# Changing a nanobody against a Pseudomonas DUF4286 family protein

The target is a DUF4286 family protein from Pseudomonas: MARSRYLVFSNPVPGREAEFDAWYDRRHLKDVLATPGFVAAQRFRSAAGEGPDGTRYLAMYEVVGRDPVAALKRLRAKVDSAALLISPALDLGSVSASLWLPASEP

The starting nanobody, numbered sequentially rather than by an antibody scheme: QVQLQESGGGLVQPGGSLRLSCAASGSFSSISGMGWYRQPPGKQREWVATINAYGEEAYADSVKGRFAISRDNAKNTVYLQMNDLKPEDTAVYYCNALKVEFPSWGQGTQVTVSS

Backbone model:
Amino acid sequence: MARSRYLVFSNPVPGREAEFDAWYDRRHLKDVLATPGFVAAQRFRSAAGEGPDGTRYLAMYEVVGRDPVAALKRLRAKVDSAALLISPALDLGSVSASLWLPASEP
Amino acid sequence: QVQLQESGGGLVQPGGSLRLSCAASGSFSSISGMGWYRQPPGKQREWVATINAYGEEAYADSVKGRFAISRDNAKNTVYLQMNDLKPEDTAVYYCNALKVEFPSWGQGTQVTVSS
């Protein structure tokens, strides 16, 4: 069964790149994956700084189940309730996130 | 949807102080982080300070020790206390809140530091 993808583009604030990476790698990916329906994650750097609005980092999550929109709603509730720790090293203004559904069969 | 309104800007002499406010419509408990940005004349918007829901703060090097970010959840408001202001602090100041897929921006408040 083809998996959906939740893509989160972002940057660290200037000078706190190490703090941003540590928070993402040691805490944030795990917190997101604790949400039912989110089953895998991988982080990437842009080869040429060509993400939306020049973002340099991507977190890609794999989402399973019949209703990936419901899975995203569960994650959104954690963010909206401040139940998910967001590092101050995250440049909030850089964040762009979207859910991508399978358009073809594997 | 979160709507943000900045206030508290103005004209001030070097060495002076201002306190900016950013009022959010809706519950503050639904916002995981808020920050201040500024756009100096003829320059790109730059990050100033961030505060998260747990009160953790970060500051740009150019404002450390002079600016303090804080939040008041009962008032749905975040503040930027700006002390020892310098001409290079002249900018339009914007607040920002993380709302899942998009940052929400205010319309900005002008701060001018001039003798």

All structures and binding effects here are computed estimates, untested by experiment.

## Serine 29 to asparagine, proline 103 to glutamate

How does a candidate with these CDR1 and CDR3 changes compare with the starting binder?

It ranks lower. Asn29, like serine, only grazes target Asp80. Pro103 rests on target Gly93, whereas glutamate finds no steady partner, and binder Glu101 loses its packing on target Ala97. Losing proline's rigidity may unsettle CDR3, though neither change is tested alone.

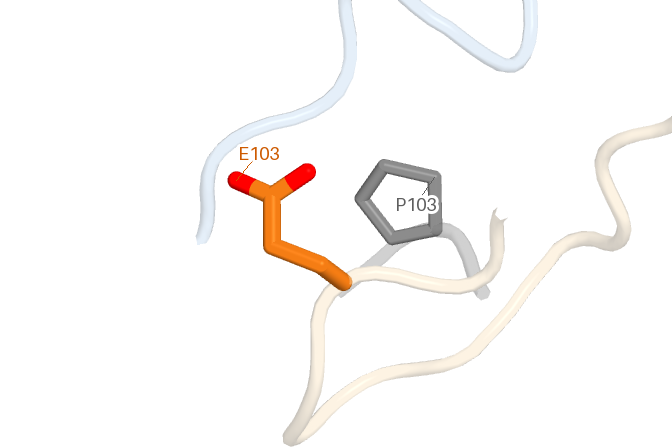
Proline 103 to glutamate, old side chain gray (laid onto the new pose) and new orange, with no target residue, otherwise blue, near enough to draw. Here and below, any dashes link polar atoms that lie close in one sampled model; the discussion ignores those that don't recur across predictions.

## Serine 29 to asparagine, asparagine 52 to methionine

What if Asn29 comes with a CDR2 change instead?

The ranking is about level, so the starting binder remains the incumbent. Asn29 now makes a backbone hydrogen bond with target Asp80. Met52 trades asparagine's bond to the target's Ile86 backbone for packing along Ile86, Ser87 and Pro88. Gains and losses may cancel.

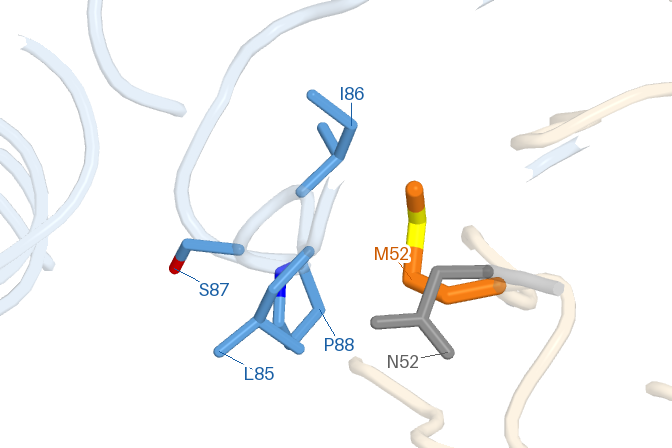
Asparagine 52 to methionine, beside target Leu85, Ile86, Ser87 and Pro88.

## Asparagine 52 to phenylalanine, valine 100 to glycine

What comes of adding a ring to CDR2 while removing a CDR3 side chain?

The predicted loss is large. Phe52 lies on target Ser87 and Pro88 without the Ile86 bond, while Gly100 gives up valine's packing on target Arg76 and Val79. The pose shifts, and binder Thr50, Tyr54 and Ala58 lose contacts with the target's Leu85 to Pro88 loop.

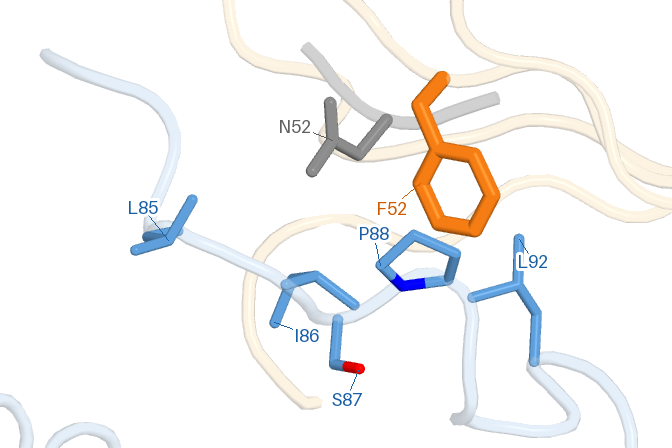
Asparagine 52 to phenylalanine, near target Ile86, Ser87, Pro88 and Leu92.

## Valine 100 to glycine

How does the glycine fare alone?

The modelled interaction gets stronger, making this the incumbent. In place of valine's packing, the Gly100 backbone hydrogen-bonds to target Asp80. Binder Glu101 gains packing on target Tyr6, and binder Phe102 on target Arg76. Glycine probably lets CDR3 settle against the target's helix. This also implicates Phe52 in the previous loss.

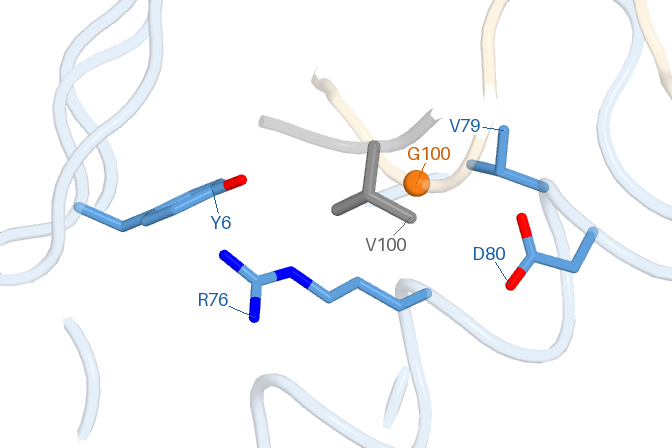
Valine 100 to glycine, with target Tyr6, Arg76, Val79 and Asp80.

## Phenylalanine 102 to tryptophan

What does a larger ring do at this CDR3 position?

Predicted binding hardly moves, and the incumbent stays. Tryptophan drops phenylalanine's contact with target Arg76, and binder Lys99 loses its salt bridge to target Asp80. Neither contact seems decisive here.

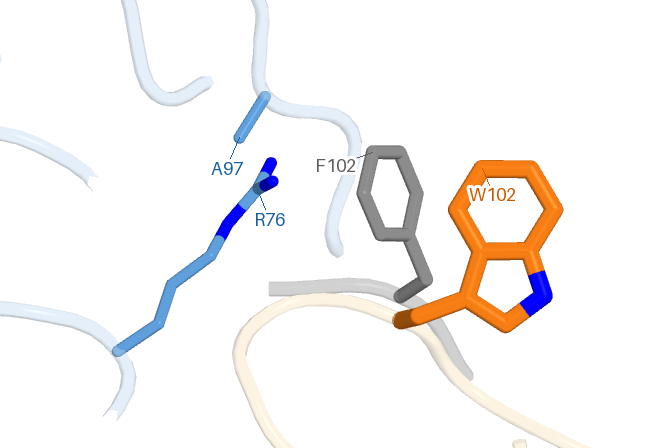
Phenylalanine 102 to tryptophan, near target Arg76 and Ala97.

## Asparagine 52 to glycine, alanine 58 to tyrosine

What happens when one CDR2 residue shrinks and another grows?

This candidate is a far poorer predicted binder. Tyr58 keeps alanine's contacts with target Arg16 and Pro88, reaches Ala89 and hydrogen-bonds to Glu19. Gly52, however, forfeits the bond to target Ile86 with almost no packing in return. Either change could be responsible.

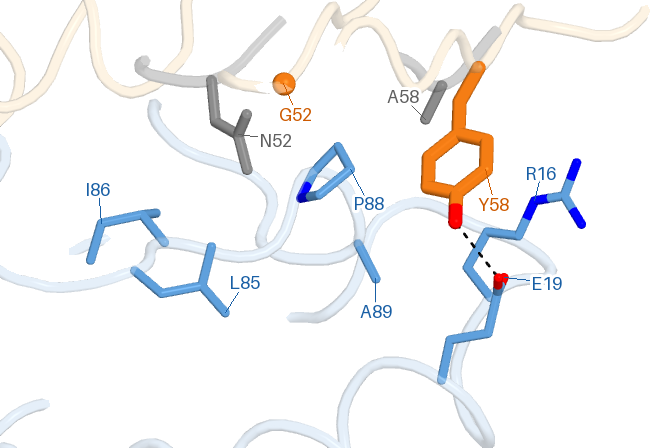
Alanine 58 to tyrosine and asparagine 52 to glycine, with target Arg16, Glu19, Ile86 and Pro88.

## Alanine 58 to phenylalanine, phenylalanine 102 to glutamine

How does adding a ring in CDR2 and removing one from CDR3 turn out?

By the model, binding is much less likely. No reliable pose emerges, so the new contacts cannot be read. Alanine fits against target Arg16 and Pro88, and both candidates with a ring there fare badly, suggesting limited room, although each carries a second change.

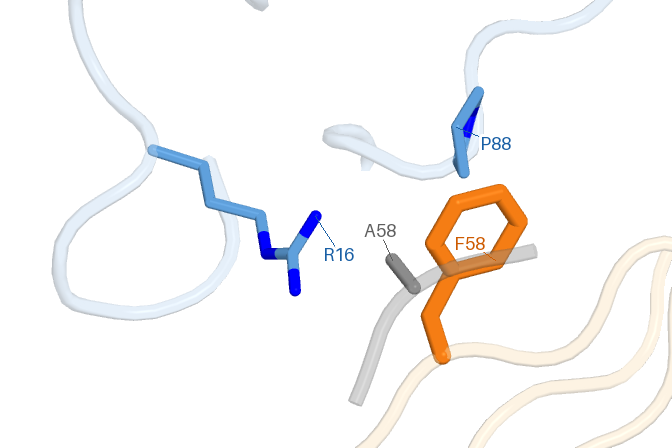
Alanine 58 to phenylalanine, with target Arg16 and Pro88.

## Serine 32 to asparagine, glutamate 57 to threonine

What do these polar swaps in CDR1 and CDR2 bring?

They bring a predicted gain and are carried forward. Asn32 keeps serine's bond to the target's Val79 backbone and its packing on Val79 and Ile86, and adds a bond to the Leu84 backbone. The longer amide seems suited to exposed backbone. Position 57 only brushes the target either way, but its share is unknown.

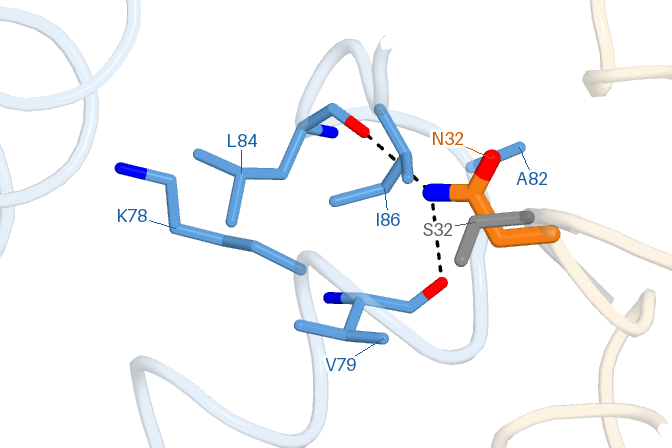
Serine 32 to asparagine, among target Val79, Ala82, Leu84 and Ile86.

## Glycine 100 to valine

What does restoring this CDR3 valine do now?

The modelled interaction weakens, so glycine stays. Its backbone bonds to target Arg76 and Asp80 in the incumbent. Valine only packs on Arg76 and costs binder Phe102 its contact there. Close backbone approach again appears worth more than side-chain packing.

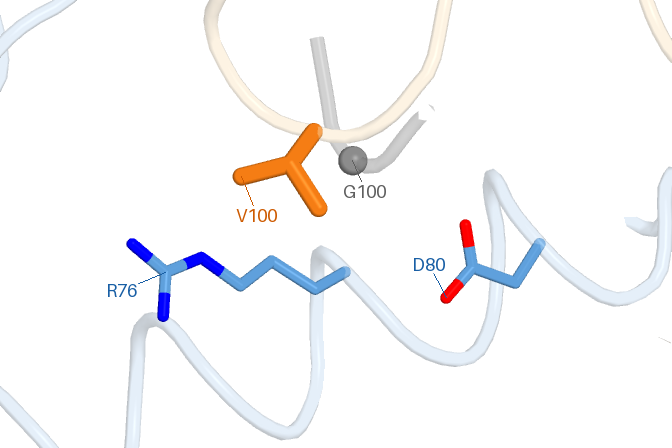
Glycine 100 to valine, beside target Arg76 and Asp80.

## Tyrosine 54 to glutamate, glutamate 101 to tyrosine

What if CDR2 and CDR3 exchange a tyrosine and a glutamate?

The candidate ranks higher and becomes the incumbent. Glu101 contacts target Tyr6 and Val79, with a hydrogen bond to Tyr6. Tyr101 fills a largely hydrophobic pocket lined by target Tyr6, Val8, Leu75, Val79, Val95 and Ala97, and hydrogen-bonds to His28. Glu54 gives up tyrosine's bond to the target's Ala82 backbone and its packing on Leu85. The pocket plausibly outweighs that cost, though the changes come together.

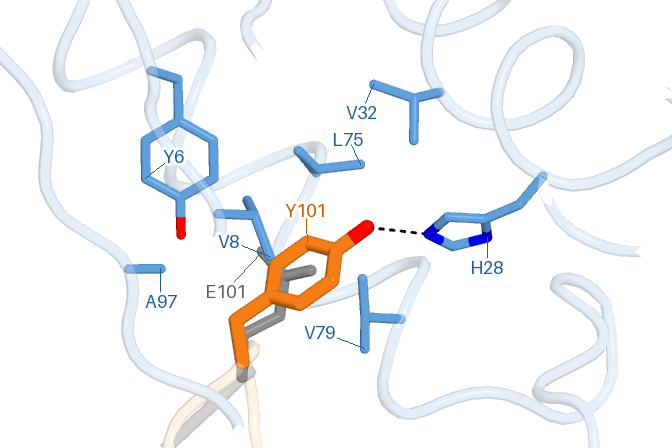
Glutamate 101 to tyrosine, among target Tyr6, Val8, His28, Leu75, Val79 and Ala97.

## Serine 30 to tryptophan, leucine 98 to glutamate

How do extra bulk in CDR1 and a charge in CDR3 fare?

The ranking falls steeply, with no dependable pose. In the incumbent, Ser30 bonds to the target's Asp80 backbone and Leu98 packs on target Leu92 and Val95. A charge against that nonpolar patch is probably costly, but tryptophan may contribute too.

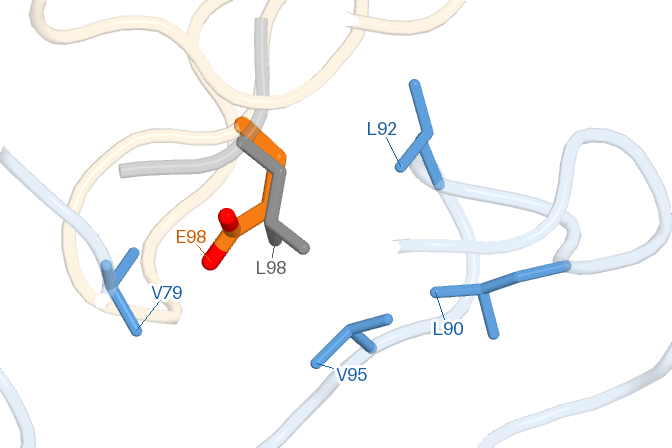
Leucine 98 to glutamate, with target Val79, Leu90, Leu92 and Val95.

## Glycine 35 to phenylalanine, alanine 53 to glutamine

What follows from enlarging small residues in CDR1 and CDR2?

Predicted binding is much weaker. Where glycine just skims target Leu92, Phe35 presses on Leu90, Asp91 and Leu92. Gln53 leaves target Ala82 for Leu85 and a bond to the Leu84 backbone. Binder Thr50 loses target Leu92, and binder Asn32 its packing on target Asp80, so the added bulk may displace well-placed neighbours.

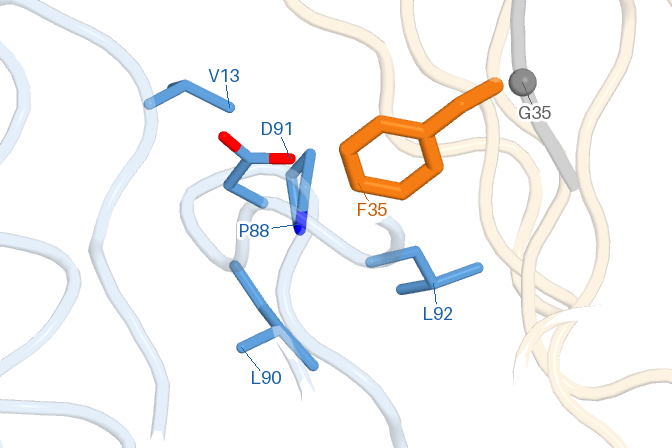
Glycine 35 to phenylalanine, near target Pro88, Leu90, Asp91 and Leu92.

## Threonine 50 to tyrosine

How does a ring fare at this CDR2 position?

It produces a large predicted loss. Tyrosine keeps threonine's packing on target Pro88 and Leu92, adds Ile86 and Ser87, and bonds to the Ile86 backbone. Yet binder Trp47, Ala58 and Tyr101 lose their packing on target Pro14, Arg16 and His28, respectively. The ring probably wedges the surfaces apart.

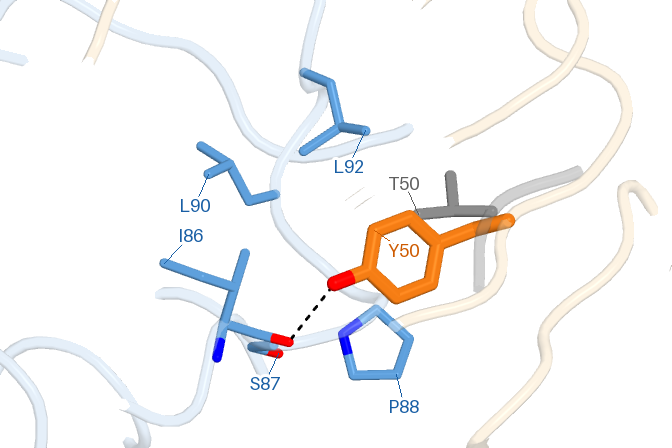
Threonine 50 to tyrosine, with target Ile86, Ser87, Pro88 and Leu92.

## Serine 30 to tyrosine

What does a ring do in this part of CDR1?

The candidate ranks about the same, so serine is kept. Tyrosine exchanges the bond to the target's Asp80 backbone for packing on Asp80, Ser81 and Ala82, while nearby binder residues lose some packing. This tolerance for bulk hints that Glu98 is the greater problem in the earlier pairing with Trp30.

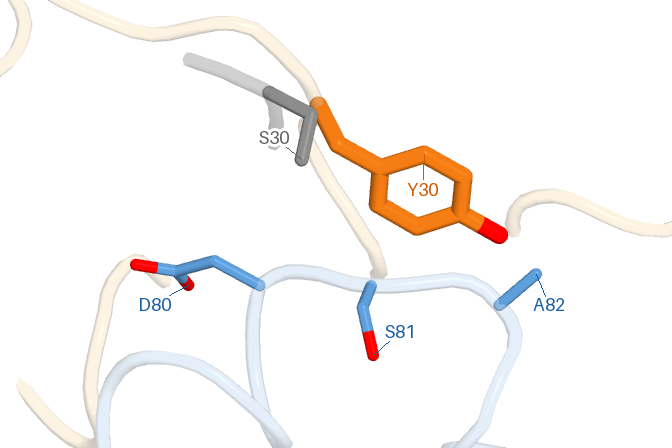
Serine 30 to tyrosine, beside target Asp80, Ser81 and Ala82.

## Glutamate 56 to methionine, tyrosine 101 to phenylalanine

What comes of making both CDR2 and CDR3 less polar?

The result is a poorer predicted binder. Met56 rests on target Pro88 just as glutamate does. Phe101 keeps target Tyr6, Leu75 and Val79 but loses Val8, Val95, Ala97 and the His28 bond. The hydroxyl may anchor the ring, although methionine's effect is not separated.

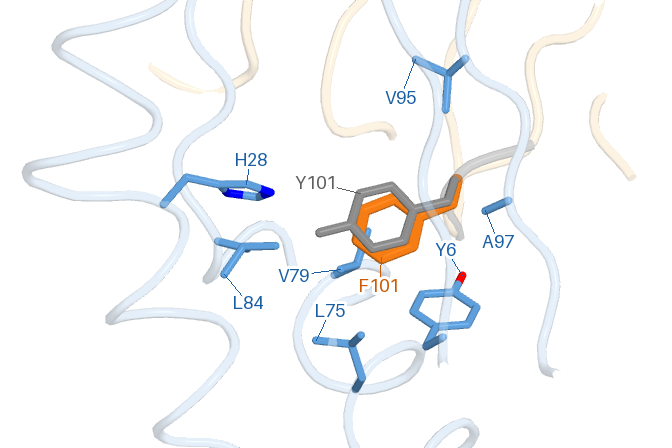
Tyrosine 101 to phenylalanine, among target Tyr6, His28, Leu75, Val79 and Val95.

## Tyrosine 101 to arginine

How does a positive charge fare at this CDR3 position?

The modelled interaction gets weaker, and tyrosine stays. Arginine packs on target Ala97 and makes a backbone bond with it, but abandons the rest of the pocket and lies near the like-charged target Arg76. Lost burial and repulsion are both plausible causes.

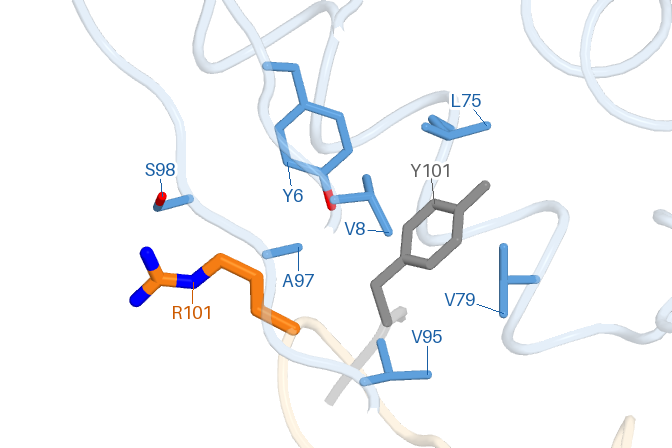
Tyrosine 101 to arginine, near target Tyr6, Val8, Val79 and Ala97.

## The resulting design and what the target wants

The best design carries Asn32, Glu54, Thr57, Gly100 and Tyr101, and ranks far above the start, with a confidently predicted interface: QVQLQESGGGLVQPGGSLRLSCAASGSFSSINGMGWYRQPPGKQREWVATINAEGETAYADSVKGRFAISRDNAKNTVYLQMNDLKPEDTAVYYCNALKGYFPSWGQGTQVTVSS

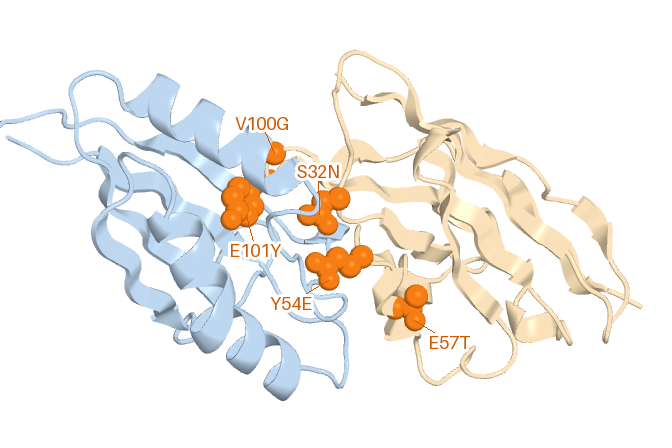
The final complex, target pale blue and binder pale orange, with changed side chains as orange spheres.

In the binder's CDR3, the predictions favor tyrosine at 101, filling the target's hydrophobic pocket and bonding to His28, and glycine at 100, bringing the backbone up to target Asp80. They support keeping a nonpolar Leu98 against target Leu92 and Val95 and, less certainly, Pro103 against target Gly93.

Along the target's Val79 to Ile86 stretch, they favor compact polar side chains that bond to backbone, such as the binder's Asn32 and Asn52. Binder position 30 tolerates tyrosine, and 102 tolerates tryptophan. The binder's framework also contributes, though it is not varied here: Tyr37 bonds to target Asp91, Trp47 covers target Val13 and Pro14, and Trp105 meets target Gly93.

The predictions disfavor a ring at binder position 50 and, on evidence from paired changes, at 35, 52 and 58, all facing the target around Pro88 and Leu92. They also argue against arginine at 101 and probably an acid at 98. Added bulk appears to pay where a pocket can receive it, while on a surface that already fits closely it tends to cost contacts elsewhere.